# Changing an antibody Fv against a UPF0728-like protein

The target is a UPF0728-like protein from Eumetazoa.

Target sequence (residues cited without a chain prefix): MPQNARALIAYGPYEACYLVEHRKSRLQGVETVLFKDGHTVEFEEIEDWNMVEIWVNGQCVFKCDIRDLDYGSDGDLDPLCKKALEAVREAY

Starting Fv (VH and VL, each numbered sequentially): VH: QVQLQESGPGLVKPSQTLSLTCSFSGFDLSEDDDVVGWIRQPSGKGLEWLAYIHDIGPTAYNPSLKSRLTISKDTSKNQVSLKITSVTAADTAVYFCARDSGSHIAYWGQGTLVTVSS VL: DIQMTQSTSSLSASVGDRVTITCRASQRVVILVAWYQQKPGKAVKLLIYYGDIEASGVPSRFSGSGSGTDYTLTISSLQQEDFATYFCQQDWDKISTFGQGTKLEIK

A model of the two together, with the target as the first chain:
């Protein structure tokens, strides 16, 4: 039942170059694939290190480690971005 | 080349404290986001996660065992240690240390058998 | 805690067979499932993570599938070196848990 879902991406900080910070650069692929499928994306910082959660209708439908997401693409070739899109599409 | 090796006492008497050390090479806790953790396997049984430790992040413990577990590190020696207090025969197992990426465990030690027996 | 159940504790098959090992989670774990191979005297080896992503250096005959609560590991053509114990792991919840293992016996 795919539709124009409102997806909330909750993301934790991770360490790069000895700094632990919330960073969205690894989330670009997920955002892009969801946007291309007609969904809206909002972001929320969370305290859980390395965590990415996608929430639809108050339910967590997808989780991954942010360090497993690739930089700098539209997400079409990233298997985790495909899995995230499938999870959003299957949300009720 | 990432390597982890466990060392432990082999035999521990009931009610005593079991102490284990993991020595690792090919990475440093201070330079990686991954954690080092402990998993055990009783004879003929499945795997049970015990604890993990991060260089500058949180430690975590299996809640069913938390009161008896202490995990610690010595980053200058690339070592992580686990203590289990008040051991019983149920603590007899092969103990593994592992490098855990948070979503999967790519690198495991070979394991060390600890027997709890009088 | 989320329990992972491997309904088959032991399974016998011949070289060349297609083998399927199943794992069921007590609640939905959406693809945060890994599969491991354990051989006596050797370090445990990661085969599959995120439900179906093959780890580096894993032969292509190993594959994962599943969604929600039901996950499978498939060996498409069993080789003699595939004699081992296989177990799943979930990491959806804060506390990671493992299946009890399935021992694969050749012949």
């Amino acid at each position: 039942m795919p539709q124009n879902a409102r997806a909330l991406i909750a993301y934790g900080p991770y360490e790069a170059c000895y700094l632990v910070e919330h960073r969205k650069s690894r989330l670009q692929g997920v955002e892009t694939v969801l946007f291309k499928d007609g969904h809206t994306v909002e972001f929320e910082e969370i305290e859980d290190w390395n965590m990415v959660e996608i929430w639809v209708n108050g339910q967590c439908v997808f989780k991954c480690d942010i360090r497993d997401l690739d930089y700098g693409s539209d997400g079409d070739l990233d298997p985790l971005c495909k899995k995230a899109l499938e999870a959003v599409r299957e949300a009720y | 080349q990432v390597q982890l090796q466990e060392s432990g006492p082999g035999l521990v008497k009931p009610s005593q404290t079991l102490s284990l050390t993991c020595s690792f090479s090919g990475f440093d806790l201070s330079e990686d986001d991954d954690v080092v953790g402990w998993i055990r396997q009783p004879s003929g049984k499945g795997l049970e996660w015990l604890a993990y430790i991060h260089d500058i992040g949180p430690t975590a413990y299996n809640p069913s065992l938390k009161s008896r577990l202490t995990i610690s590190k010595d980053t200058s020696k690339n070592q992580v240690s686990l203590k289990i207090t008040s051991v019983t025969a149920a603590d007899t197992a092969v103990y593994f240390c592992a490098r855990d990426s948070g979503s999967h465990i790519a690198y495991w030690g070979q394991g060390t058998l600890v027997t709890v027996s009088s | 805690d989320i329990q992972m159940t491997q309904s088959t504790s032991s399974l016998s098959a011949s070289v060349g067979d297609r083998v399927t090992i199943t794992c069921r989670a007590s609640q939905r774990v959406v693809i945060l499932v890994a599969w491991y191979q354990q051989k006596p005297g050797k370090a445990v080896k990661l085969l599959i993570y995120y439900g179906d992503i093959e780890a580096s250096g894993v032969p292509s005959r190993f594959s994962g599938s599943g969604s929600g609560t039901d996950y499978t590991l498939t060996i498409s053509s069993l080789q003699q070196e595939d004699f081992a114990t296989y177990f799943c792991q979930q990491d959806w919840d804060k506390i990671s848990t493992f299946g009890q293992g399935t021992k694969l016996e050749i012949k």

Every structure and binding effect described here is computed, and none has been measured.

## Round 1

The changes are VL I31V, VL L32M and VL I53L. On the target, VL I31 rests against F62 and K83, VL L32 against K63, and VL I53 against P79 and K83.

The variant is a better predicted binder and becomes the current lead, carrying all three changes forward. VL V31 keeps only F62, VL M32 adds C64, and VL L53 keeps both neighbours. Methionine's longer reach may help, but two salt bridges to R67 disappear, so the contacts explain the gain poorly.

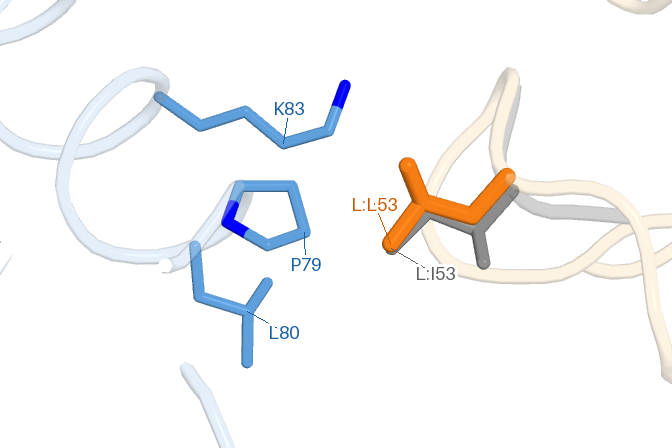
VL I53L near P79, L80 and K83, with the old side chain gray, the new one orange and target residues blue. Each close-up shows one of several predicted models, with close polar atoms joined by dashes; the discussion ignores those that don't recur across predictions.

## Round 2

Next come VH E31D, VH P58N and VL W92Y. VH E31 grazes Y18, VH P58 lies against W49, and VL W92 covers C60, F62 and K63.

The result is a poorer predicted binder. VH D31 grazes E15 and VH N58 retains W49, but VL Y92 holds only K63. Tyrosine's smaller ring probably cannot span this target strand as tryptophan does.

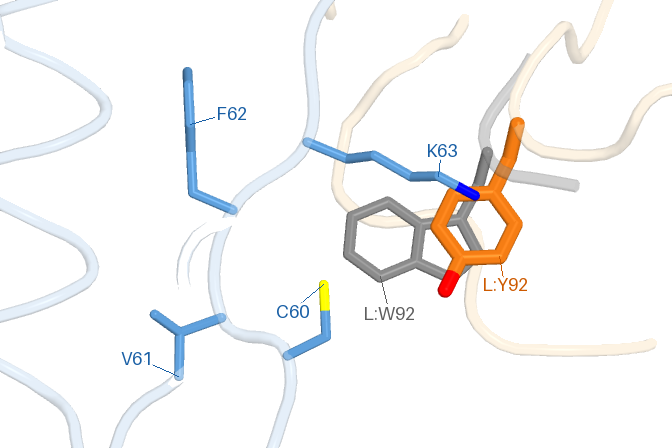
VL W92Y beside target C60, V61, F62 and K63.

## Round 3

This round combines VH D28S, VH I56Q and VL W92Y. VH D28 has no stable partner, VH I56 touches E15, Y18 and V20, and VL W92 lies along the C60–K63 strand.

As a predicted binder it is about level with the current lead, which stays. VH S28 remains unengaged, and VL Y92 again loses C60 and F62. VH Q56 hydrogen-bonds to E15 and the Y18 backbone, perhaps offsetting that loss.

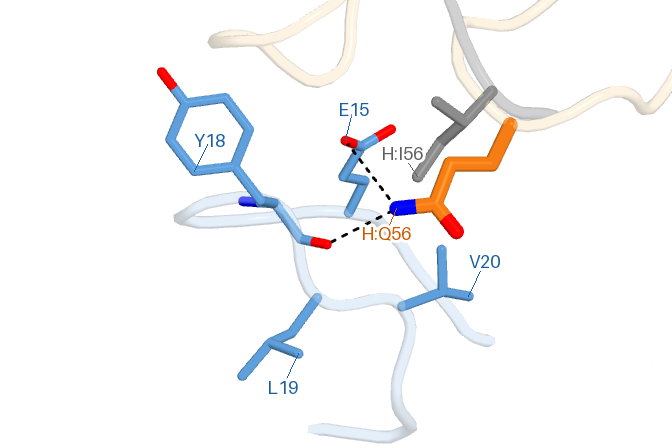
VH I56Q with target E15, Y18, L19 and V20.

## Round 4

VH S30M, VH G102H and VL K94R arrive together. VH S30 makes a backbone hydrogen bond to Y18, VH G102 skims D65, R67 and D68, and VL K94 pairs with D48.

The variant is a comparable predicted binder and is not kept. VH M30 leans on Y18, VH H102 meets D65 and hydrogen-bonds to the W49 backbone, and VL R94 keeps the salt bridge while adding M51. These extra contacts bring no evident gain.

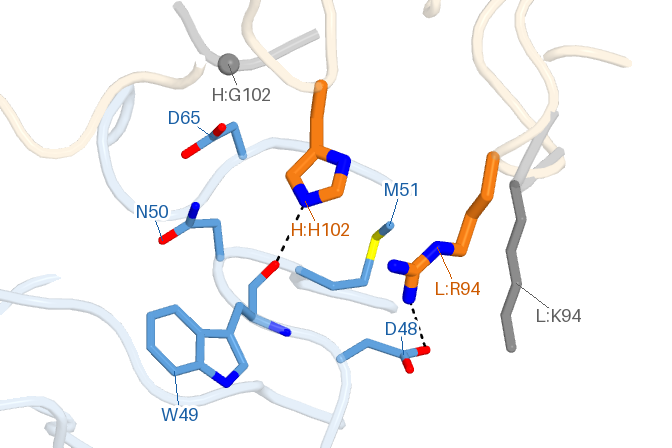
VH G102H and VL K94R near target D48, W49, M51 and D65, with the old binder overlaid on the new pose.

## Round 5

The changes are VH P58N, VH S101H and VL D52G. VH P58 sits against W49, VH S101 brushes D68, and VL D52 forms a salt bridge with K83.

This gives a poorer predicted binder. VH H101 hydrogen-bonds to R67 and D68, but VH N58 and VL G52 scarcely reach their partners. Losing the K83 charge pair and the W49 packing plausibly outweighs the new bonds.

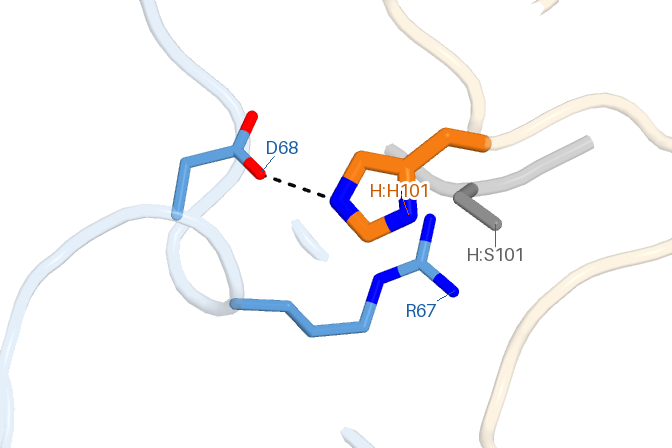
VH S101H beside target R67 and D68.

## Round 6

VH D55Y, VH I56N and VL W92H replace, respectively, a light contact with Y18, packing against E15, Y18 and V20, and the cover over the C60–K63 strand.

The design is a much poorer predicted binder, and its pose shifts. VH Y55 settles against W49, VH N56 only brushes it, and VL H92 has no lasting contact. Shrinking two well-packed side chains at once probably unseats the Fv.

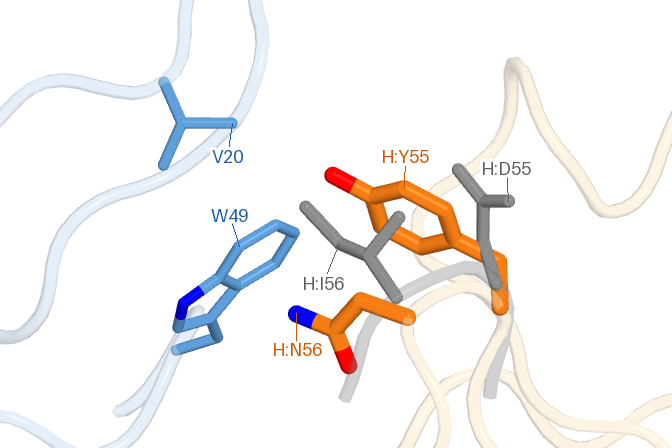
VH I56N and VH D55Y near target V20 and W49, with the old binder overlaid on the new pose.

## Round 7

Here the changes are VH E31Y, VH G102R and VL Y50D. Both VH positions touch the target only lightly. VL Y50 nestles among C64, D68, L80 and K83, hydrogen-bonding to D68 and the D65 backbone.

A much poorer predicted binder results. VH Y31 finds no partner, and VH R102 rests on D65. VL D50 keeps only L80 and brings negative charge close to D68, so lost bonds and repulsion likely both contribute.

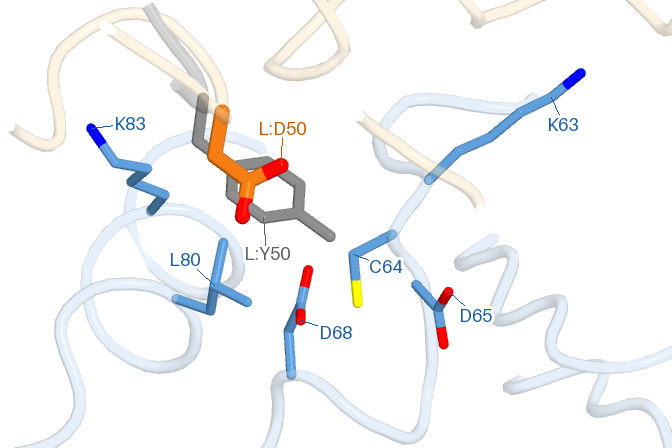
VL Y50D among target C64, D65, D68, L80 and K83.

## Round 8

VH S30N, VH P58D and VL W92Y alter residues that contact Y18, W49 and the C60–K63 strand, respectively.

Against the current lead, this is a poorer predicted binder. VH N30 just reaches E15, VH D58 leaves W49, and VL Y92 retains only K63. Reduced packing against the aromatic W49 and F62 is a plausible cause.

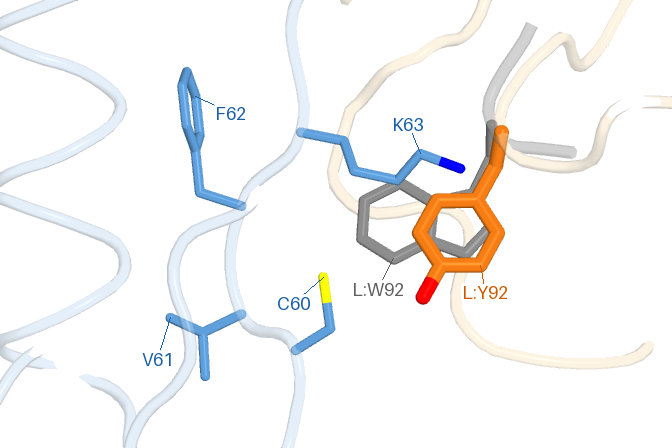
VL W92Y along target residues C60 to K63.

## Round 9

This round tries VH D34E, VL M32Y and VL D52W. VH D34 grazes R67, VL M32 fits against K63 and C64, and VL D52 pairs with K83.

It is a much poorer predicted binder, with no reliable placement from which to read contacts. The two bulky rings may crowd the interface, and tryptophan cannot replace the salt bridge.

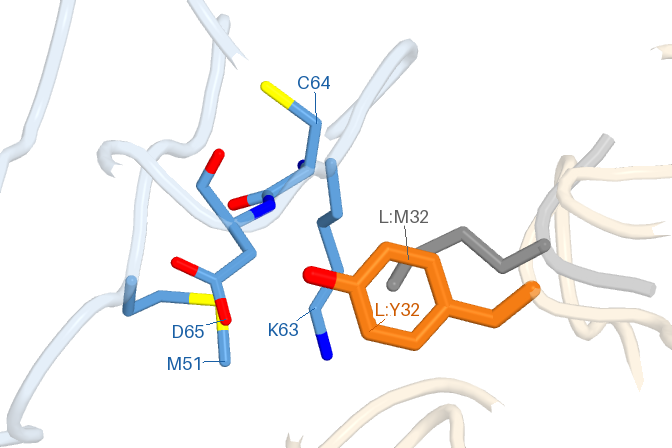
VL M32Y with target M51, K63, C64 and D65.

## Round 10

VH G102H and VL V30Y accompany VL D52W. VH G102 skims D65, R67 and D68, VL V30 brushes V61, and VL D52 holds its bridge to K83.

Again the variant is a much poorer predicted binder, and its pose is uncertain. VH G102H was tolerated in round 4, so suspicion falls on the VL changes, especially the tryptophan shared with round 9.

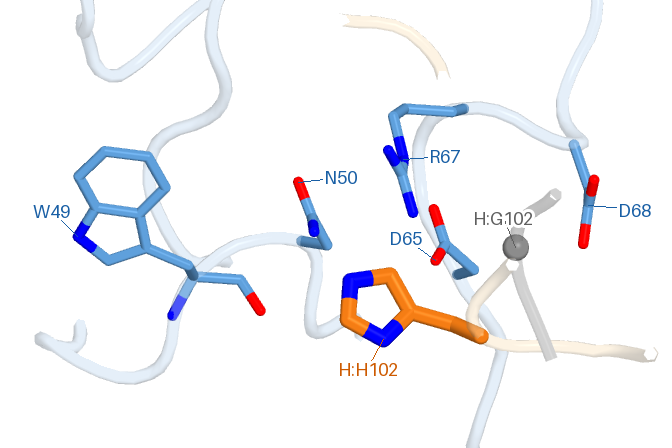
VH G102H near target W49, D65, R67 and D68, with the variant overlaid on the earlier pose.

## Round 11

The changes are VH D34Q, VH I56T and VL L53V. VH D34 lightly touches R67, VH I56 meets E15, Y18 and V20, and VL L53 lies against the helix at P79 and K83.

Together they make a much poorer predicted binder. VH Q34 disengages, VH T56 only grazes W49, and VL V53 hardly reaches K83. The two shortened side chains probably leave gaps.

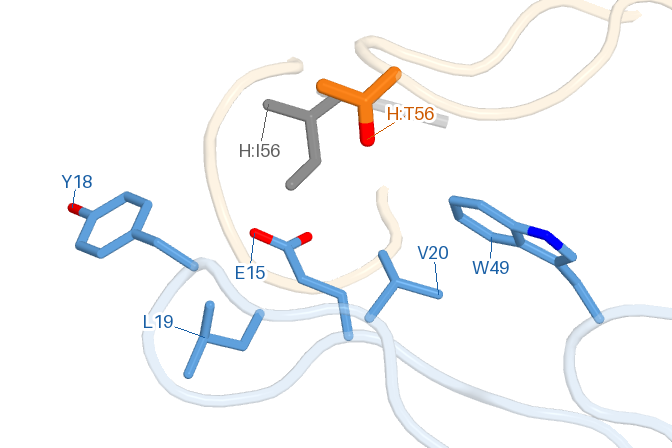
VH I56T with target E15, Y18, V20 and W49.

## Round 12

VH D34T, VL Y50K and VL L53V replace, respectively, a faint R67 contact, the tyrosine bonded to D65 and D68, and the leucine against P79 and K83.

This is a much poorer predicted binder, with no trustworthy pose. Lysine might seem suited to acidic D68, but charge alone probably cannot replace the ring's packing and hydrogen bonds.

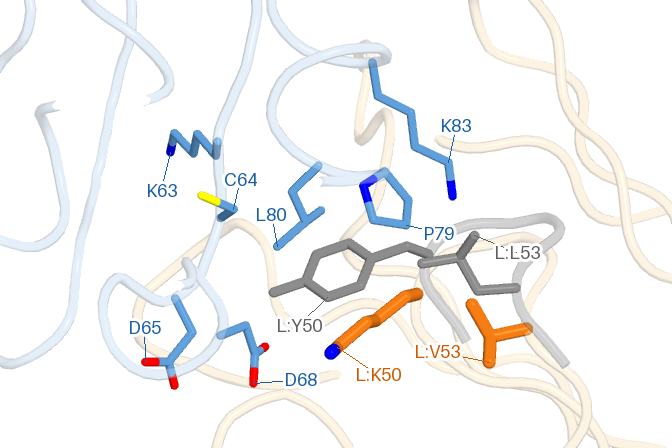
VL Y50K and VL L53V near target D65, D68, P79, L80 and K83.

## Round 13

Next are VH G102D, VH H104F and VL Y50R. All three old residues border D68, the VH pair loosely and VL Y50 through a hydrogen bond.

The outcome is a much poorer predicted binder that cannot be placed with confidence. Losing the tyrosine is one likely cause, and VH D102 may also repel D65 and D68.

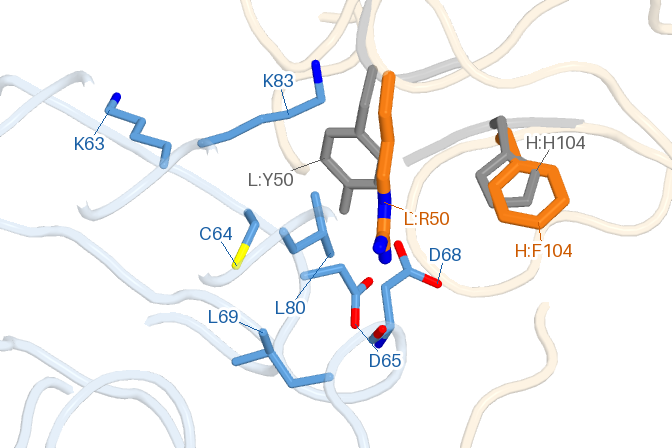
VL Y50R and VH H104F near target D65, D68 and L80, with the variant overlaid on the earlier pose.

## Round 14

VH E31D and VH G57D join VL W92H. The VH residues brush Y18 and W49, respectively, while VL W92 covers C60, F62 and K63.

The combination is a poorer predicted binder. VH D31 grazes E15 and VH D57 presses against W49, but VL H92 loses its hold on the strand. As in round 6, histidine seems too small and polar here.

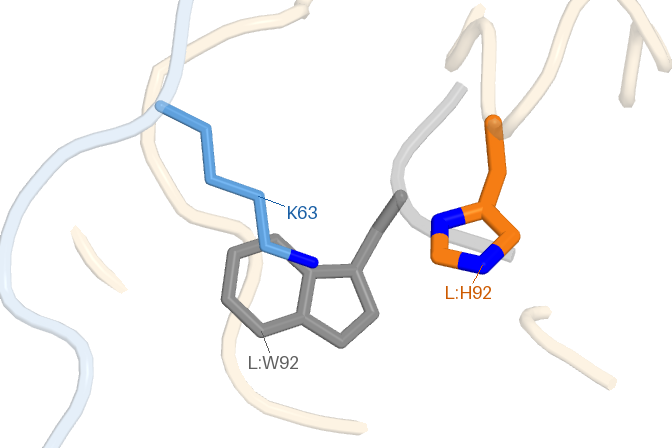
VL W92H near target K63, with the old binder overlaid on the new pose.

## Round 15

This round combines VH I56Q, VH P58N and VL W92Y. The old residues contact the patch around E15, the ring of W49 and the C60–K63 strand, respectively.

They yield a much poorer predicted binder. VH Q56 touches V20 and W49 without its round 3 hydrogen bonds, VH N58 scarcely meets W49, and VL Y92 holds only K63. Round 3 kept VH P58, whose rigidity may position this loop, although that variant also carried VH D28S.

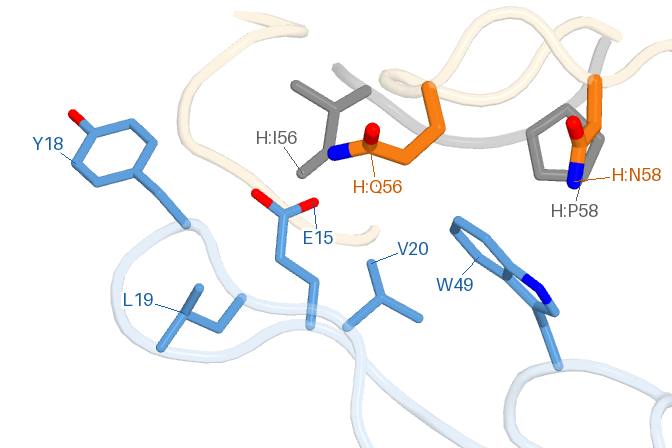
VH I56Q and VH P58N with target E15, Y18, V20 and W49.

## Round 16

The changes are VH I56K, VH H104R and VL V31D. VH I56 lies against E15, Y18 and V20, VH H104 grazes D68, and VL V31 touches F62.

The variant is a much better predicted binder and becomes the current lead with all three changes. Each forms a salt bridge: VH K56 with E15, VH R104 with D68, and VL D31 with K83. VH K56 also lies along W49. Matching charges at three separate sites likely explains the gain, though no single change can be credited.

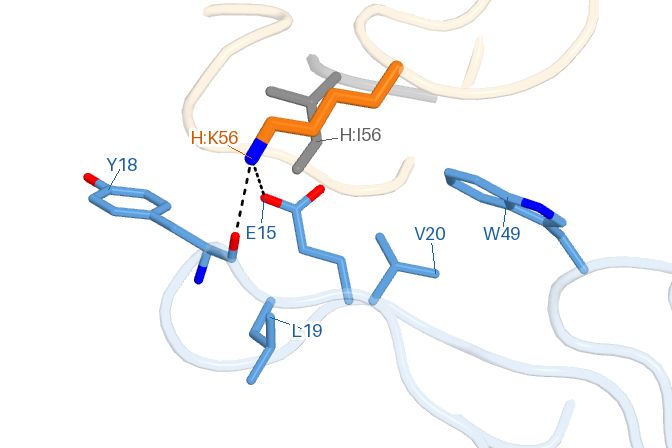
VH I56K with target E15, Y18, V20 and W49.

## Round 17

VH D32P and VH D55H come with VL W92Y. Neither VH aspartate has a stable partner in the current lead, while VL W92 still covers C60, F62 and K63.

This design is a poorer predicted binder. VH P32 touches E15 and VH H55 hydrogen-bonds to it, but VH K56 loses its packing there. VL Y92 once more gives up C60 and F62, a loss the new contacts apparently do not repay.

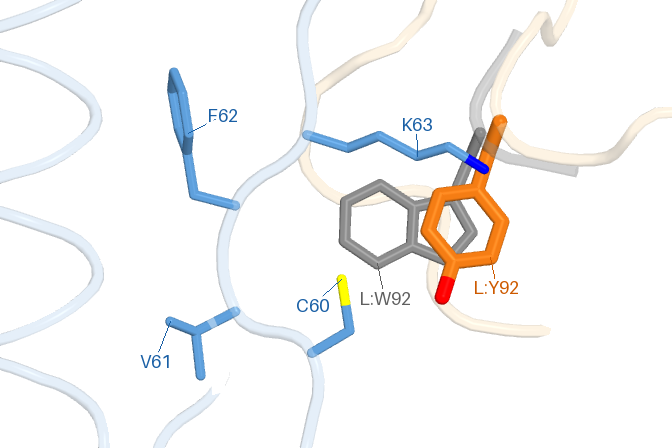
VL W92Y against target C60, V61, F62 and K63.

## Round 18

The changes are VL D31Y, VL Y50W and VL K94N. VL D31 pairs with K83, VL Y50 hydrogen-bonds to D68 and the D65 backbone, and VL K94 brushes D48.

The result is a much poorer predicted binder. VL Y31 trades the salt bridge for a hydrogen bond to E86, and VL N94 is unengaged. VL W50 packs broadly but loses the bonds to D65 and D68, suggesting that added surface cannot replace well-placed polar contacts.

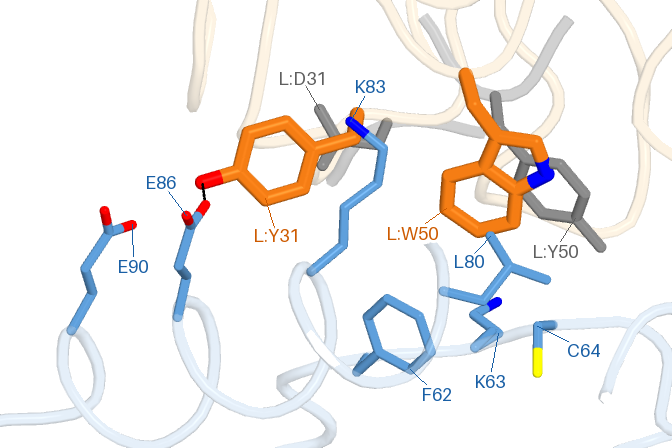
VL Y50W and VL D31Y near target F62, C64, L80, K83 and E86.

## What the target wants

The best design comes from round 16. It is a much better predicted binder than the start, has a confidently modelled interface, and carries VH I56K, VH H104R, VL I31D, VL L32M and VL I53L.

Final sequence: VH: QVQLQESGPGLVKPSQTLSLTCSFSGFDLSEDDDVVGWIRQPSGKGLEWLAYIHDKGPTAYNPSLKSRLTISKDTSKNQVSLKITSVTAADTAVYFCARDSGSRIAYWGQGTLVTVSS VL: DIQMTQSTSSLSASVGDRVTITCRASQRVVDMVAWYQQKPGKAVKLLIYYGDLEASGVPSRFSGSGSGTDYTLTISSLQQEDFATYFCQQDWDKISTFGQGTKLEIK

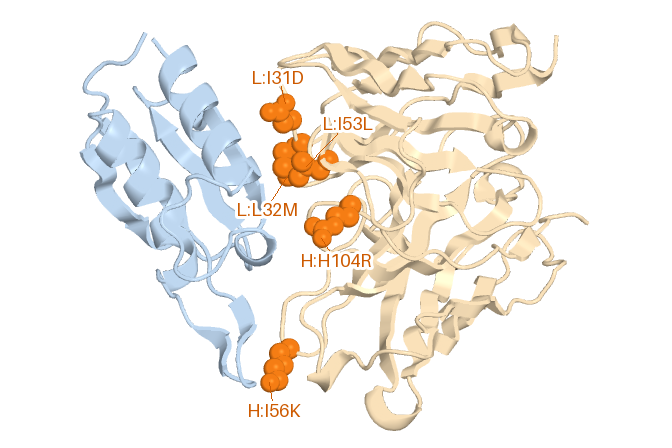
The final complex, with the target pale blue, the binder pale orange and side chains that differ from the start as orange spheres.

Because changes always came in groups, preferences at single positions are inferences. The predictions favor two aromatic anchors: tyrosine at VL 50, bonding to D65 and D68, and tryptophan at VL 92, spanning C60, F62 and K63.

Around these they favor complementary charges: lysine at VH 56 for E15, arginine at VH 104 for D68, aspartates at VL 31 and VL 52 for K83, and aspartates at VH 33 and VH 34 for R67. VL M32, VL L53 and VH H54 supply packing, and VH P58 appears worth keeping.

The predictions disfavor replacing either anchor, putting glycine or tryptophan at VL 52, and shortening the side chains at VL 53 or VH 56. Extra contacts alone are no sign of a better predicted binder, and the largest gain comes with new charge pairs and both anchors intact.